Our target is KaiA, a protein of the cyanobacterial circadian clock. The site we are looking at is a stretch of helical surface and its neighbouring loops, and our binder is a nanobody.

The target sequence, possibly a single domain: MTRADQRALLQQLKLDYRQILISYFIPDTASPEKIDKFINALFCASIPVPQIIEMHMELIDEFSTQLKLEGRSDETLLDYRLTLIDILAHLCELYRRSLPR

The starting nanobody: QVQLVESGGGLVQPGGSLRLSCVASGFTLSTSINIVIGWFRQAPGKEREGLSRIYLEYEDLTSYSDSVKGRFTISRDNAKNTVYLQMNSLKPEDTAVYYCARGSVLARKVGEFQYWGQGTQVTVSS

Computed backbone of the complex, before any changes:
Amino acid sequence: MTRADQRALLQQLKLDYRQILISYFIPDTASPEKIDKFINALFCASIPVPQIIEMHMELIDEFSTQLKLEGRSDETLLDYRLTLIDILAHLCELYRRSLPR
Amino acid sequence: QVQLVESGGGLVQPGGSLRLSCVASGFTLSTSINIVIGWFRQAPGKEREGLSRIYLEYEDLTSYSDSVKGRFTISRDNAKNTVYLQMNSLKPEDTAVYYCARGSVLARKVGEFQYWGQGTQVTVSS
């Protein structure tokens, strides 16, 4: 995979994760299939967990900036830690299952 | 200046259908990200309630309240800069003034939507 291909993959993953975050707490918008697809993409591309956390923190910072421009509290952004925990837990289980005995 | 104008309301019999339009001006649906367009309604003596939302992202996301899920469909037409609400299987309790509104993608409650249309009346009566 070229550097341009790697950059494009990470960009697409960030866009996918952004939509997962936006939709997580909205009724009938959350998609277990979209979350599953995202987790499998992280696993198949061997994305390091620190990069996943960095991606999350960048998006939270972007959301916080937008809320401040609107004059709104960013307290609710802490709830998105539940989304991150869910993704990391499932990813961890995929790695556990892939380990040789 | 951001403006939203609803149209397509009217009188319809129970079980009928209507399609509401929300024409946007002052911004372009096809190039917008980080915003949500929502449909709301307010019946006499009741609080304004959310019905459906379309999140303008790289891929559109949609959501529906339980009261309209399966009967109403939100969509958009970028060429006409318009968001639609297709309302099927209408009931007398759907009688209300219907509004479209714009907020950021982080808008959750009615009061967090910044731009509102003037509304269009929908009456479902036998």
């Amino acid at each position: 995979m070229t550097r341009a291909d790697q950059r494009a993959l990470l960009q697409q993953l960030k866009l996918d994760y952004r939509q997962i975050l936006i939709s997580y707490f909205i009724p009938d918008t959350a998609s277990p299939e979209k979350i599953d697809k995202f987790i499998n993409a992280l696993f198949c591309a061997s994305i390091p967990v620190p990069q996943i956390i960095e991606m999350h923190m960048e998006l939270i910072d972007e959301f916080s900036t937008q809320l401040k421009l609107e004059g709104r509290s960013d307290e609710t952004l802490l709830d998105y830690r539940l989304t991150l925990i869910d993704i990391l837990a499932h990813l961890c289980e995929l790695y556990r299952r892939s380990l040789p005995r | 200046q951001v403006q939203l104008v609803e149209s397509g309301g009217g009188l319809v019999q129970p079980g009928g259908s209507l399609r509401l339009s929300c024409v946007a001006s002052g911004f372009t649906l096809s190039t917008s990200i980080n915003i949500v367009i929502g449909w709301f309604r307010q019946a006499p003596g009741k609080e304004r309630e959310g019905l459906s939302r379309i999140y303008l992202e790289y891929e559109d996301l949609t959501s529906y309240s339980d009261s309209v899920k399966g009967r109403f469909t939100i969509s958009r037409d970028n060429a006409k800069n318009t968001v639609y609400l297709q309302m099927n299987s209408l009931k007398p309790e759907d009688t209300a003034v219907y509004y479209c509104a714009r907020g950021s993608v982080l808008a959750r409650k009615v009061g967090e939507f910044q731009y509102w249309g003037q509304g269009t009346q929908v009456t479902v009566s036998s």

On KaiA, the helices supply hydrophobic residues such as I22, F63 and L67, alongside polar R18, Q19, Q66, E70 and D79. The loops add F25 through T29, and R72. We number each chain sequentially, without an antibody numbering scheme. Every structure and outcome here is predicted by computation, not measured.

## Design 1: Positions 58 and 106

We begin with two binder mutations, Y58→V in CDR2 and L106→I in CDR3. Y58 rests on target L15, while L106 lies against target F63 and L67 and makes a backbone hydrogen bond to R72. The pair appears to impair predicted binding. No reliable pose emerges, and we cannot divide the blame. The starting nanobody remains the parent sequence, the best so far, on which we build.

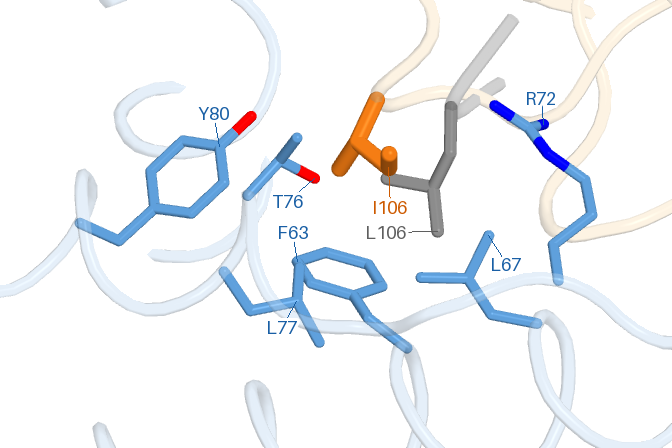
Binder L106→I near target F63, L67, R72 and Y80, with the old side chain gray, the new one orange and target residues blue. Each close-up shows one of several predicted models, with close polar atoms joined by dashes; the text follows the consensus of the predictions, so the two can differ.

## Design 2: Position 112

Next comes E112→S in CDR3, where the glutamate leans on target R72 and forms a salt bridge with it. With serine in place, the binder is predicted to underperform the parent sequence. Its placement is uncertain, but losing the charge pair is a likely cause. We keep E112.

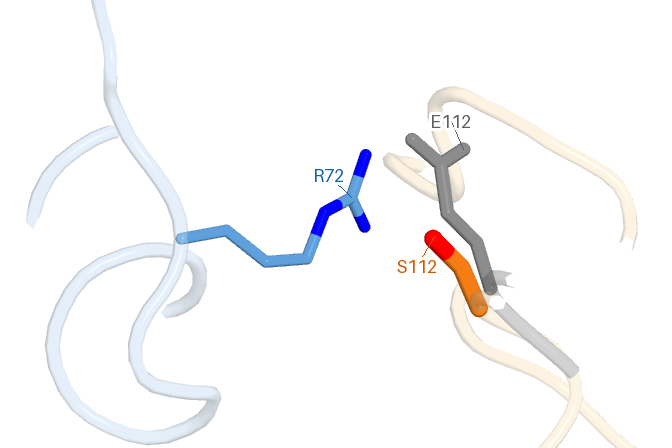
E112→S beside target R72, with the variant laid onto the parent's pose.

## Design 3: Three CDR3 positions

Now take S104→K, R108→W and Q114→N. S104 hydrogen-bonds to target E70, which Q114 only grazes, and R108 contacts target I26 and hydrogen-bonds to Y80. The trio seems to diminish predicted affinity, so we drop it. Without a dependable structure, we cannot single out a mutation.

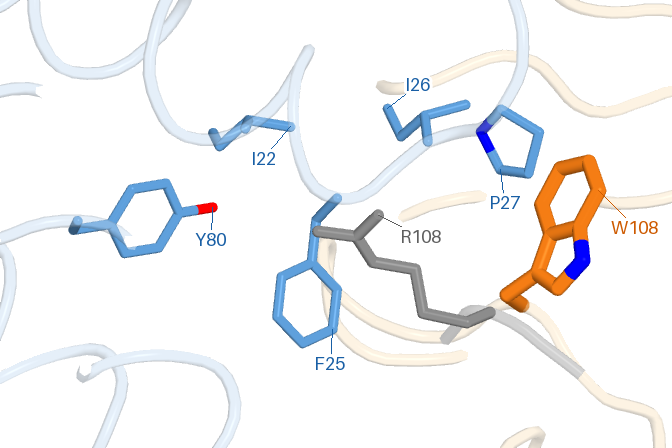
R108→W among target I22, F25, I26, P27 and Y80.

## Design 4: Two glutamates

Here we pair E59→Q with E112→W. E59, in CDR2, has a backbone hydrogen bond to target Q19, and E112 has its bridge to target R72. So, this variant versus the parent sequence: the variant is expected to bind more weakly, and the parent stays. The pose is unresolved, though removing the acid opposite R72 is again a plausible cost.

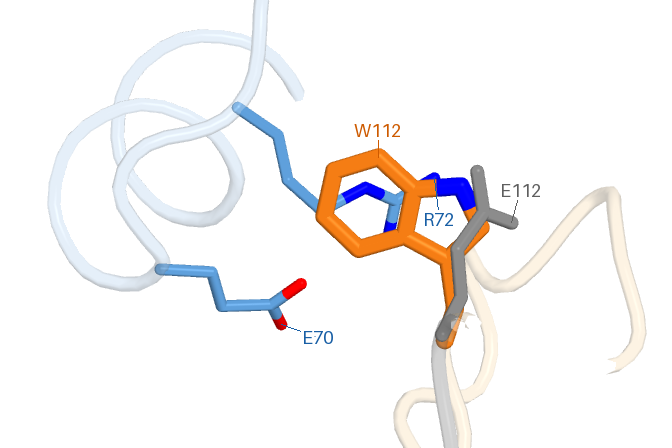
E112→W near target E70 and R72, overlaid on the parent's pose.

## Design 5: Position 108

What about R108→F alone, replacing the arginine that touches target I26 and Y80? It appears to improve modelled binding. The ring gives up the hydrogen bond to Y80 and settles against target I26 and P27, a nonpolar patch that probably suits it. This becomes the parent sequence.

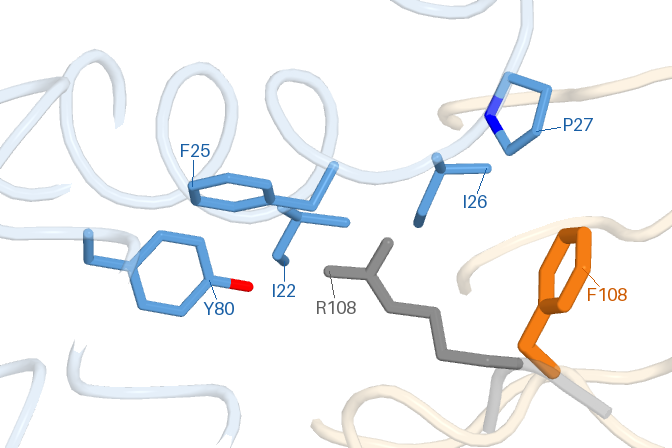
R108→F with target I26, P27 and Y80.

## Design 6: Position 34

In CDR1, N34→E replaces an asparagine that hydrogen-bonds to target R18. With this mutation, the binder falls behind the parent sequence in the prediction. You might expect a salt bridge, but there is no trustworthy pose to show one or to explain the loss. N34 stays.

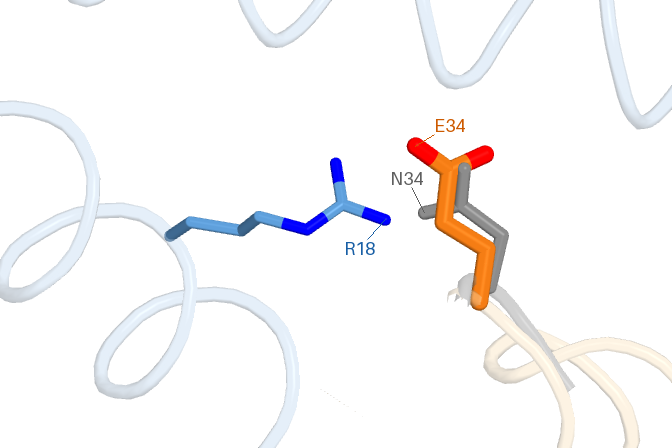
N34→E beside target R18.

## Design 7: Positions 108 and 112

F108→A removes the ring lying on target I26 and P27, and E112→D shortens the acid paired with target R72. Together they seem to enhance predicted affinity, and both go forward. A108 only brushes target F25 and R72, while D112 keeps the salt bridge.

Elsewhere, binder N34 gains a hydrogen bond to target Q66. Binder Y58 leaves target L15 for Q19, bonding to its backbone, while binder E59 loses its own bond to Q19. Perhaps the smaller side chains let the loops settle differently, though neither mutation is isolated here.

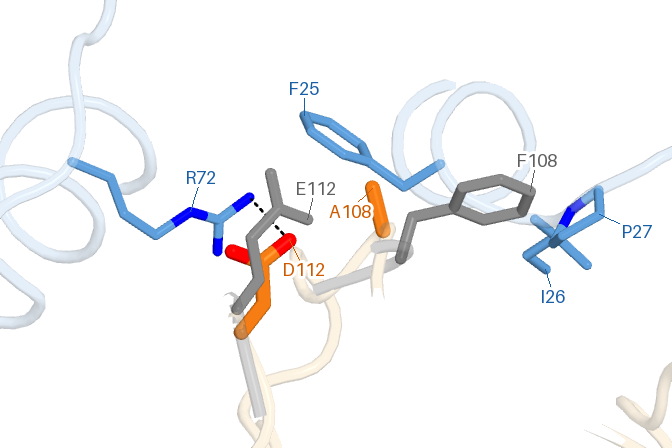
E112→D and F108→A with target F25, I26, P27 and R72.

## Design 8: Positions 35 and 108

Now we try I35→V and A108→R. I35, in CDR1, has no lasting target contact, and A108 sits lightly by target F25 and R72. Set against the parent sequence, this variant is predicted to bind far more weakly, and we discard it.

V35 makes no steady contact either, and R108 merely skims target F25, R72, T76, D79 and Y80. Binder N34 and Y58 lose their new hydrogen bonds, and Y58 returns to target L15. That reversal may explain the loss, but either mutation could cause it.

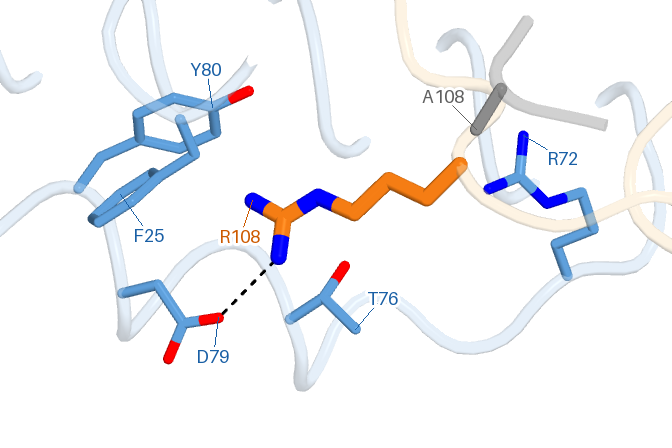
A108→R near target F25, R72, T76, D79 and Y80.

## Design 9: Positions 33, 105 and 108

This design combines I33→T, V105→E and A108→R. I33, in CDR1, has no consistent contact, V105, in CDR3, rests on target I22, and A108 hardly reaches the target. The combination appears to improve computed binding, and all three join the parent sequence.

T33 stays out of steady contact. E105 still lies on target I22 and adds a salt bridge to R18. R108 now nestles against target F25, I26 and D79, forming a salt bridge with D79 and a hydrogen bond with Y80. Binder R53 takes over from Y55 and L61 on target I26, and framework K69 pairs with target D28, although binder Y58 loses its hydrogen bond. Better charge matching probably helps, and the value of R108 seems to depend on its company.

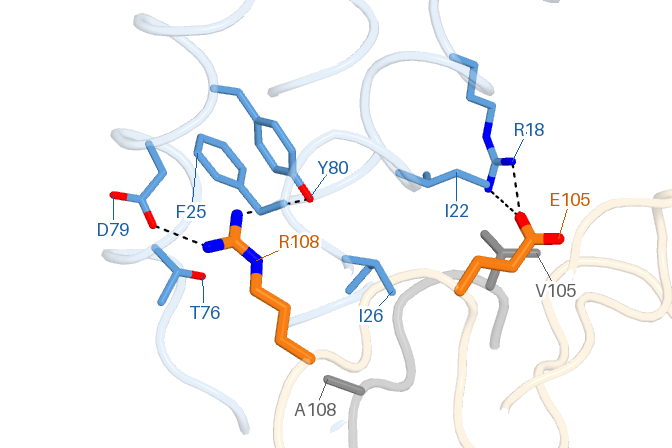
A108→R and V105→E with target R18, I22, F25, I26, D79 and Y80.

## Design 10: Position 112

D112→E lengthens the acid bridged to target R72 by one methylene. With glutamate restored, the binder is expected to underperform the parent sequence, so D112 stays. Both the contact and the salt bridge survive, leaving the difference unexplained. Still, this isolates a preference for aspartate in this background.

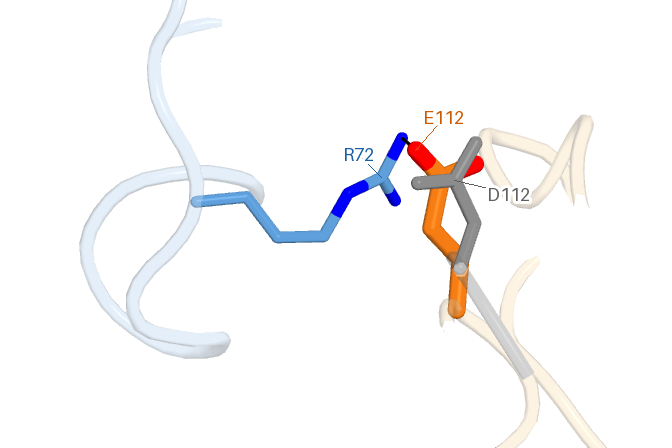
D112→E beside target R72.

## Design 11: Position 114

Q114→D changes a glutamine that just grazes target E70. It seems to diminish modelled affinity, and we keep Q114. D114 has no steady contact, and the nanobody shifts. Binder N34, R53 and Y55 find new contacts with target E70, F25 and I22 respectively, but R53 leaves I26, and binder K69 and R108 lose their close fit against target D28 and F25. Repulsion from E70 might drive the move.

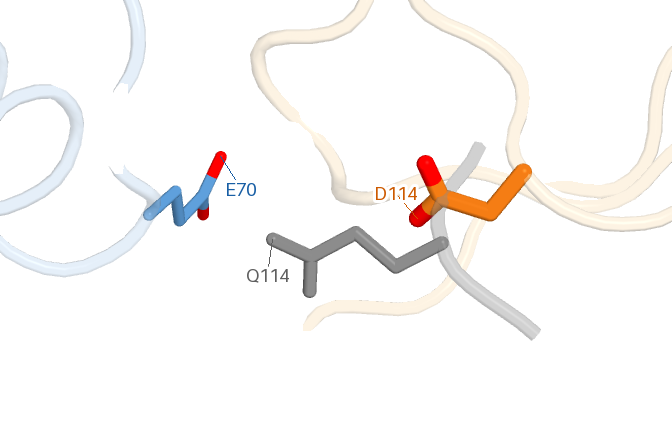
Q114→D near target E70.

## Design 12: A ring at 106

Consider L106→F. The leucine now fits against target F63, Q66 and L67, with its backbone hydrogen bond to R72. So, phenylalanine versus the parent sequence: the variant is predicted to bind far more weakly. No convincing pose is found, and the ring may simply be too bulky. We retain leucine.

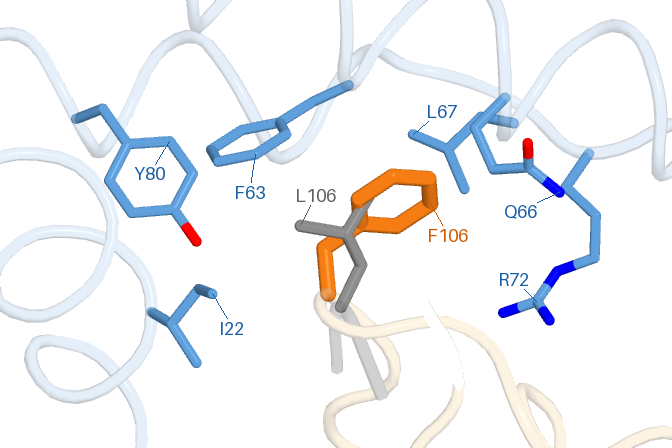
L106→F among target F63, Q66, L67 and R72.

## Design 13: A valine at 106

L106→V shortens that same side chain lying on target F63, Q66 and L67. It appears to impair predicted binding severely, so the parent sequence stands. The pose is again uncertain, but valine, which branches close to the backbone, probably fills the space less well.

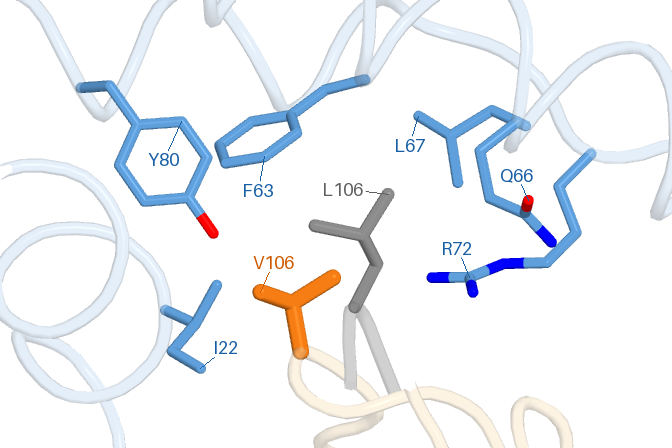
L106→V near target F63, Q66, L67 and R72, laid onto the parent's pose.

## Design 14: Position 107

Next door, A107→G removes a methyl group from a residue in glancing contact with target I26 and R72. With glycine in place, the binder falls far short of the parent sequence in the prediction. There is no reliable pose, and such light contacts hardly explain the loss. Glycine may make CDR3 too flexible. A107 stays.

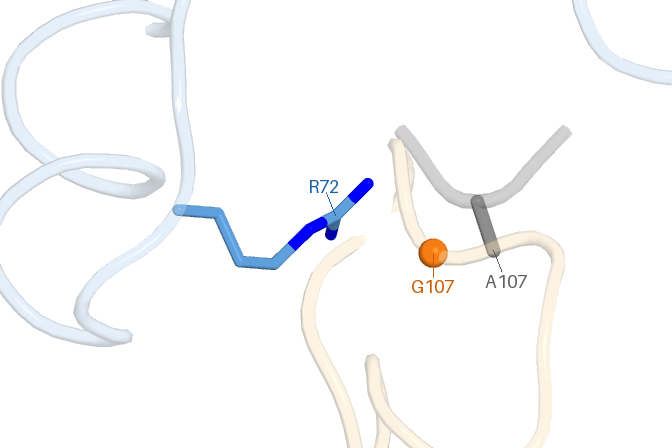
A107→G beside target R72.

## Design 15: Positions 34 and 108

Here N34→S accompanies R108→L. N34 hydrogen-bonds to target Q66, and R108 engages target F25, I26, D79 and Y80. The pair seems to diminish computed affinity sharply, and neither is kept. S34 bonds to target R18 instead, while L108 only brushes I26 and R72. Losing the arginine's network is a plausible reason, though the serine may contribute.

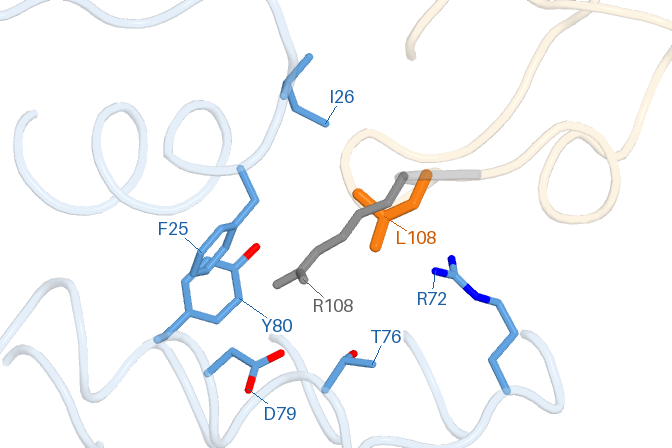
R108→L with target F25, I26, R72, D79 and Y80.

## Design 16: Positions 58, 106 and 107

Now take Y58→Q, L106→V and A107→D. Y58 lies on target Q19 and I22, L106 on F63, Q66 and L67, and A107 lightly by I26 and R72. Compared with the parent sequence, the variant is expected to bind more weakly, so we set it aside.

Q58 retains only I22, and V106 contacts target F63, L67, L77 and Y80 without the backbone bond to R72. D107 forms a salt bridge with R72, but binder D112 loses its own, and binder N34 releases target Q66. The two acids may be competing for the same arginine.

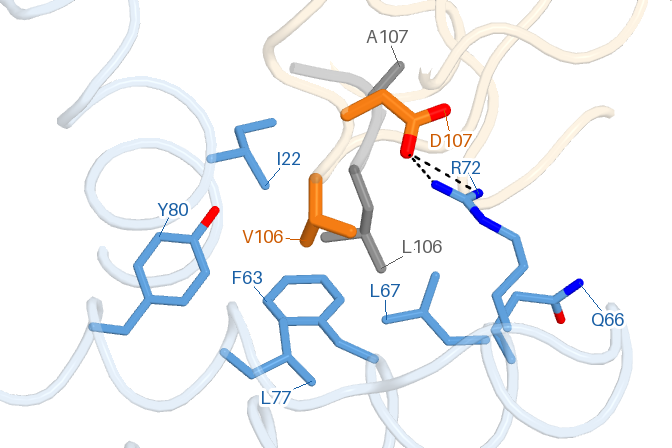
L106→V and A107→D among target F63, L67, R72, L77 and Y80.

## What KaiA asks of a binder

The best overall is design 9, carrying I33→T, V105→E and E112→D, with position 108 back at arginine. Its interface is confidently modelled, and it is predicted to bind far better than the start.

Its sequence: QVQLVESGGGLVQPGGSLRLSCVASGFTLSTSTNIVIGWFRQAPGKEREGLSRIYLEYEDLTSYSDSVKGRFTISRDNAKNTVYLQMNSLKPEDTAVYYCARGSELARKVGDFQYWGQGTQVTVSS

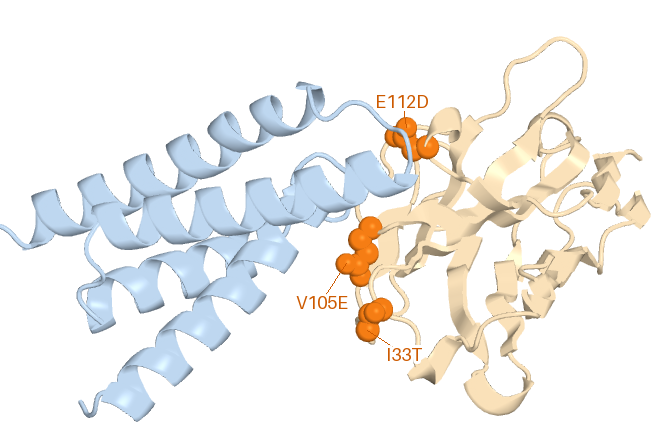
The whole final complex, with KaiA pale blue, the nanobody pale orange and side chains that differ from the start as orange spheres.

The predictions favor an interface carried largely by CDR3. They want leucine at 106 against target F63 and L67, alanine rather than glycine beside it, and an acid at 112, preferably aspartate, facing target R72. Glutamate at 105 and arginine at 108 match target R18 and D79, though their benefit is seen only in combination, and phenylalanine beats arginine at 108 in the starting background. Around this core, binder N34 and S104 hydrogen-bond to target Q66 and E70, binder Y55 and Y58 cover target I22, and framework K69 pairs with target D28.

The predictions disfavor resizing L106, removing the charge at 112, and placing acids at 34 or 114. Above all, they favor charge pairs that add to the interface while leaving its hydrophobic fit and existing salt bridges in place.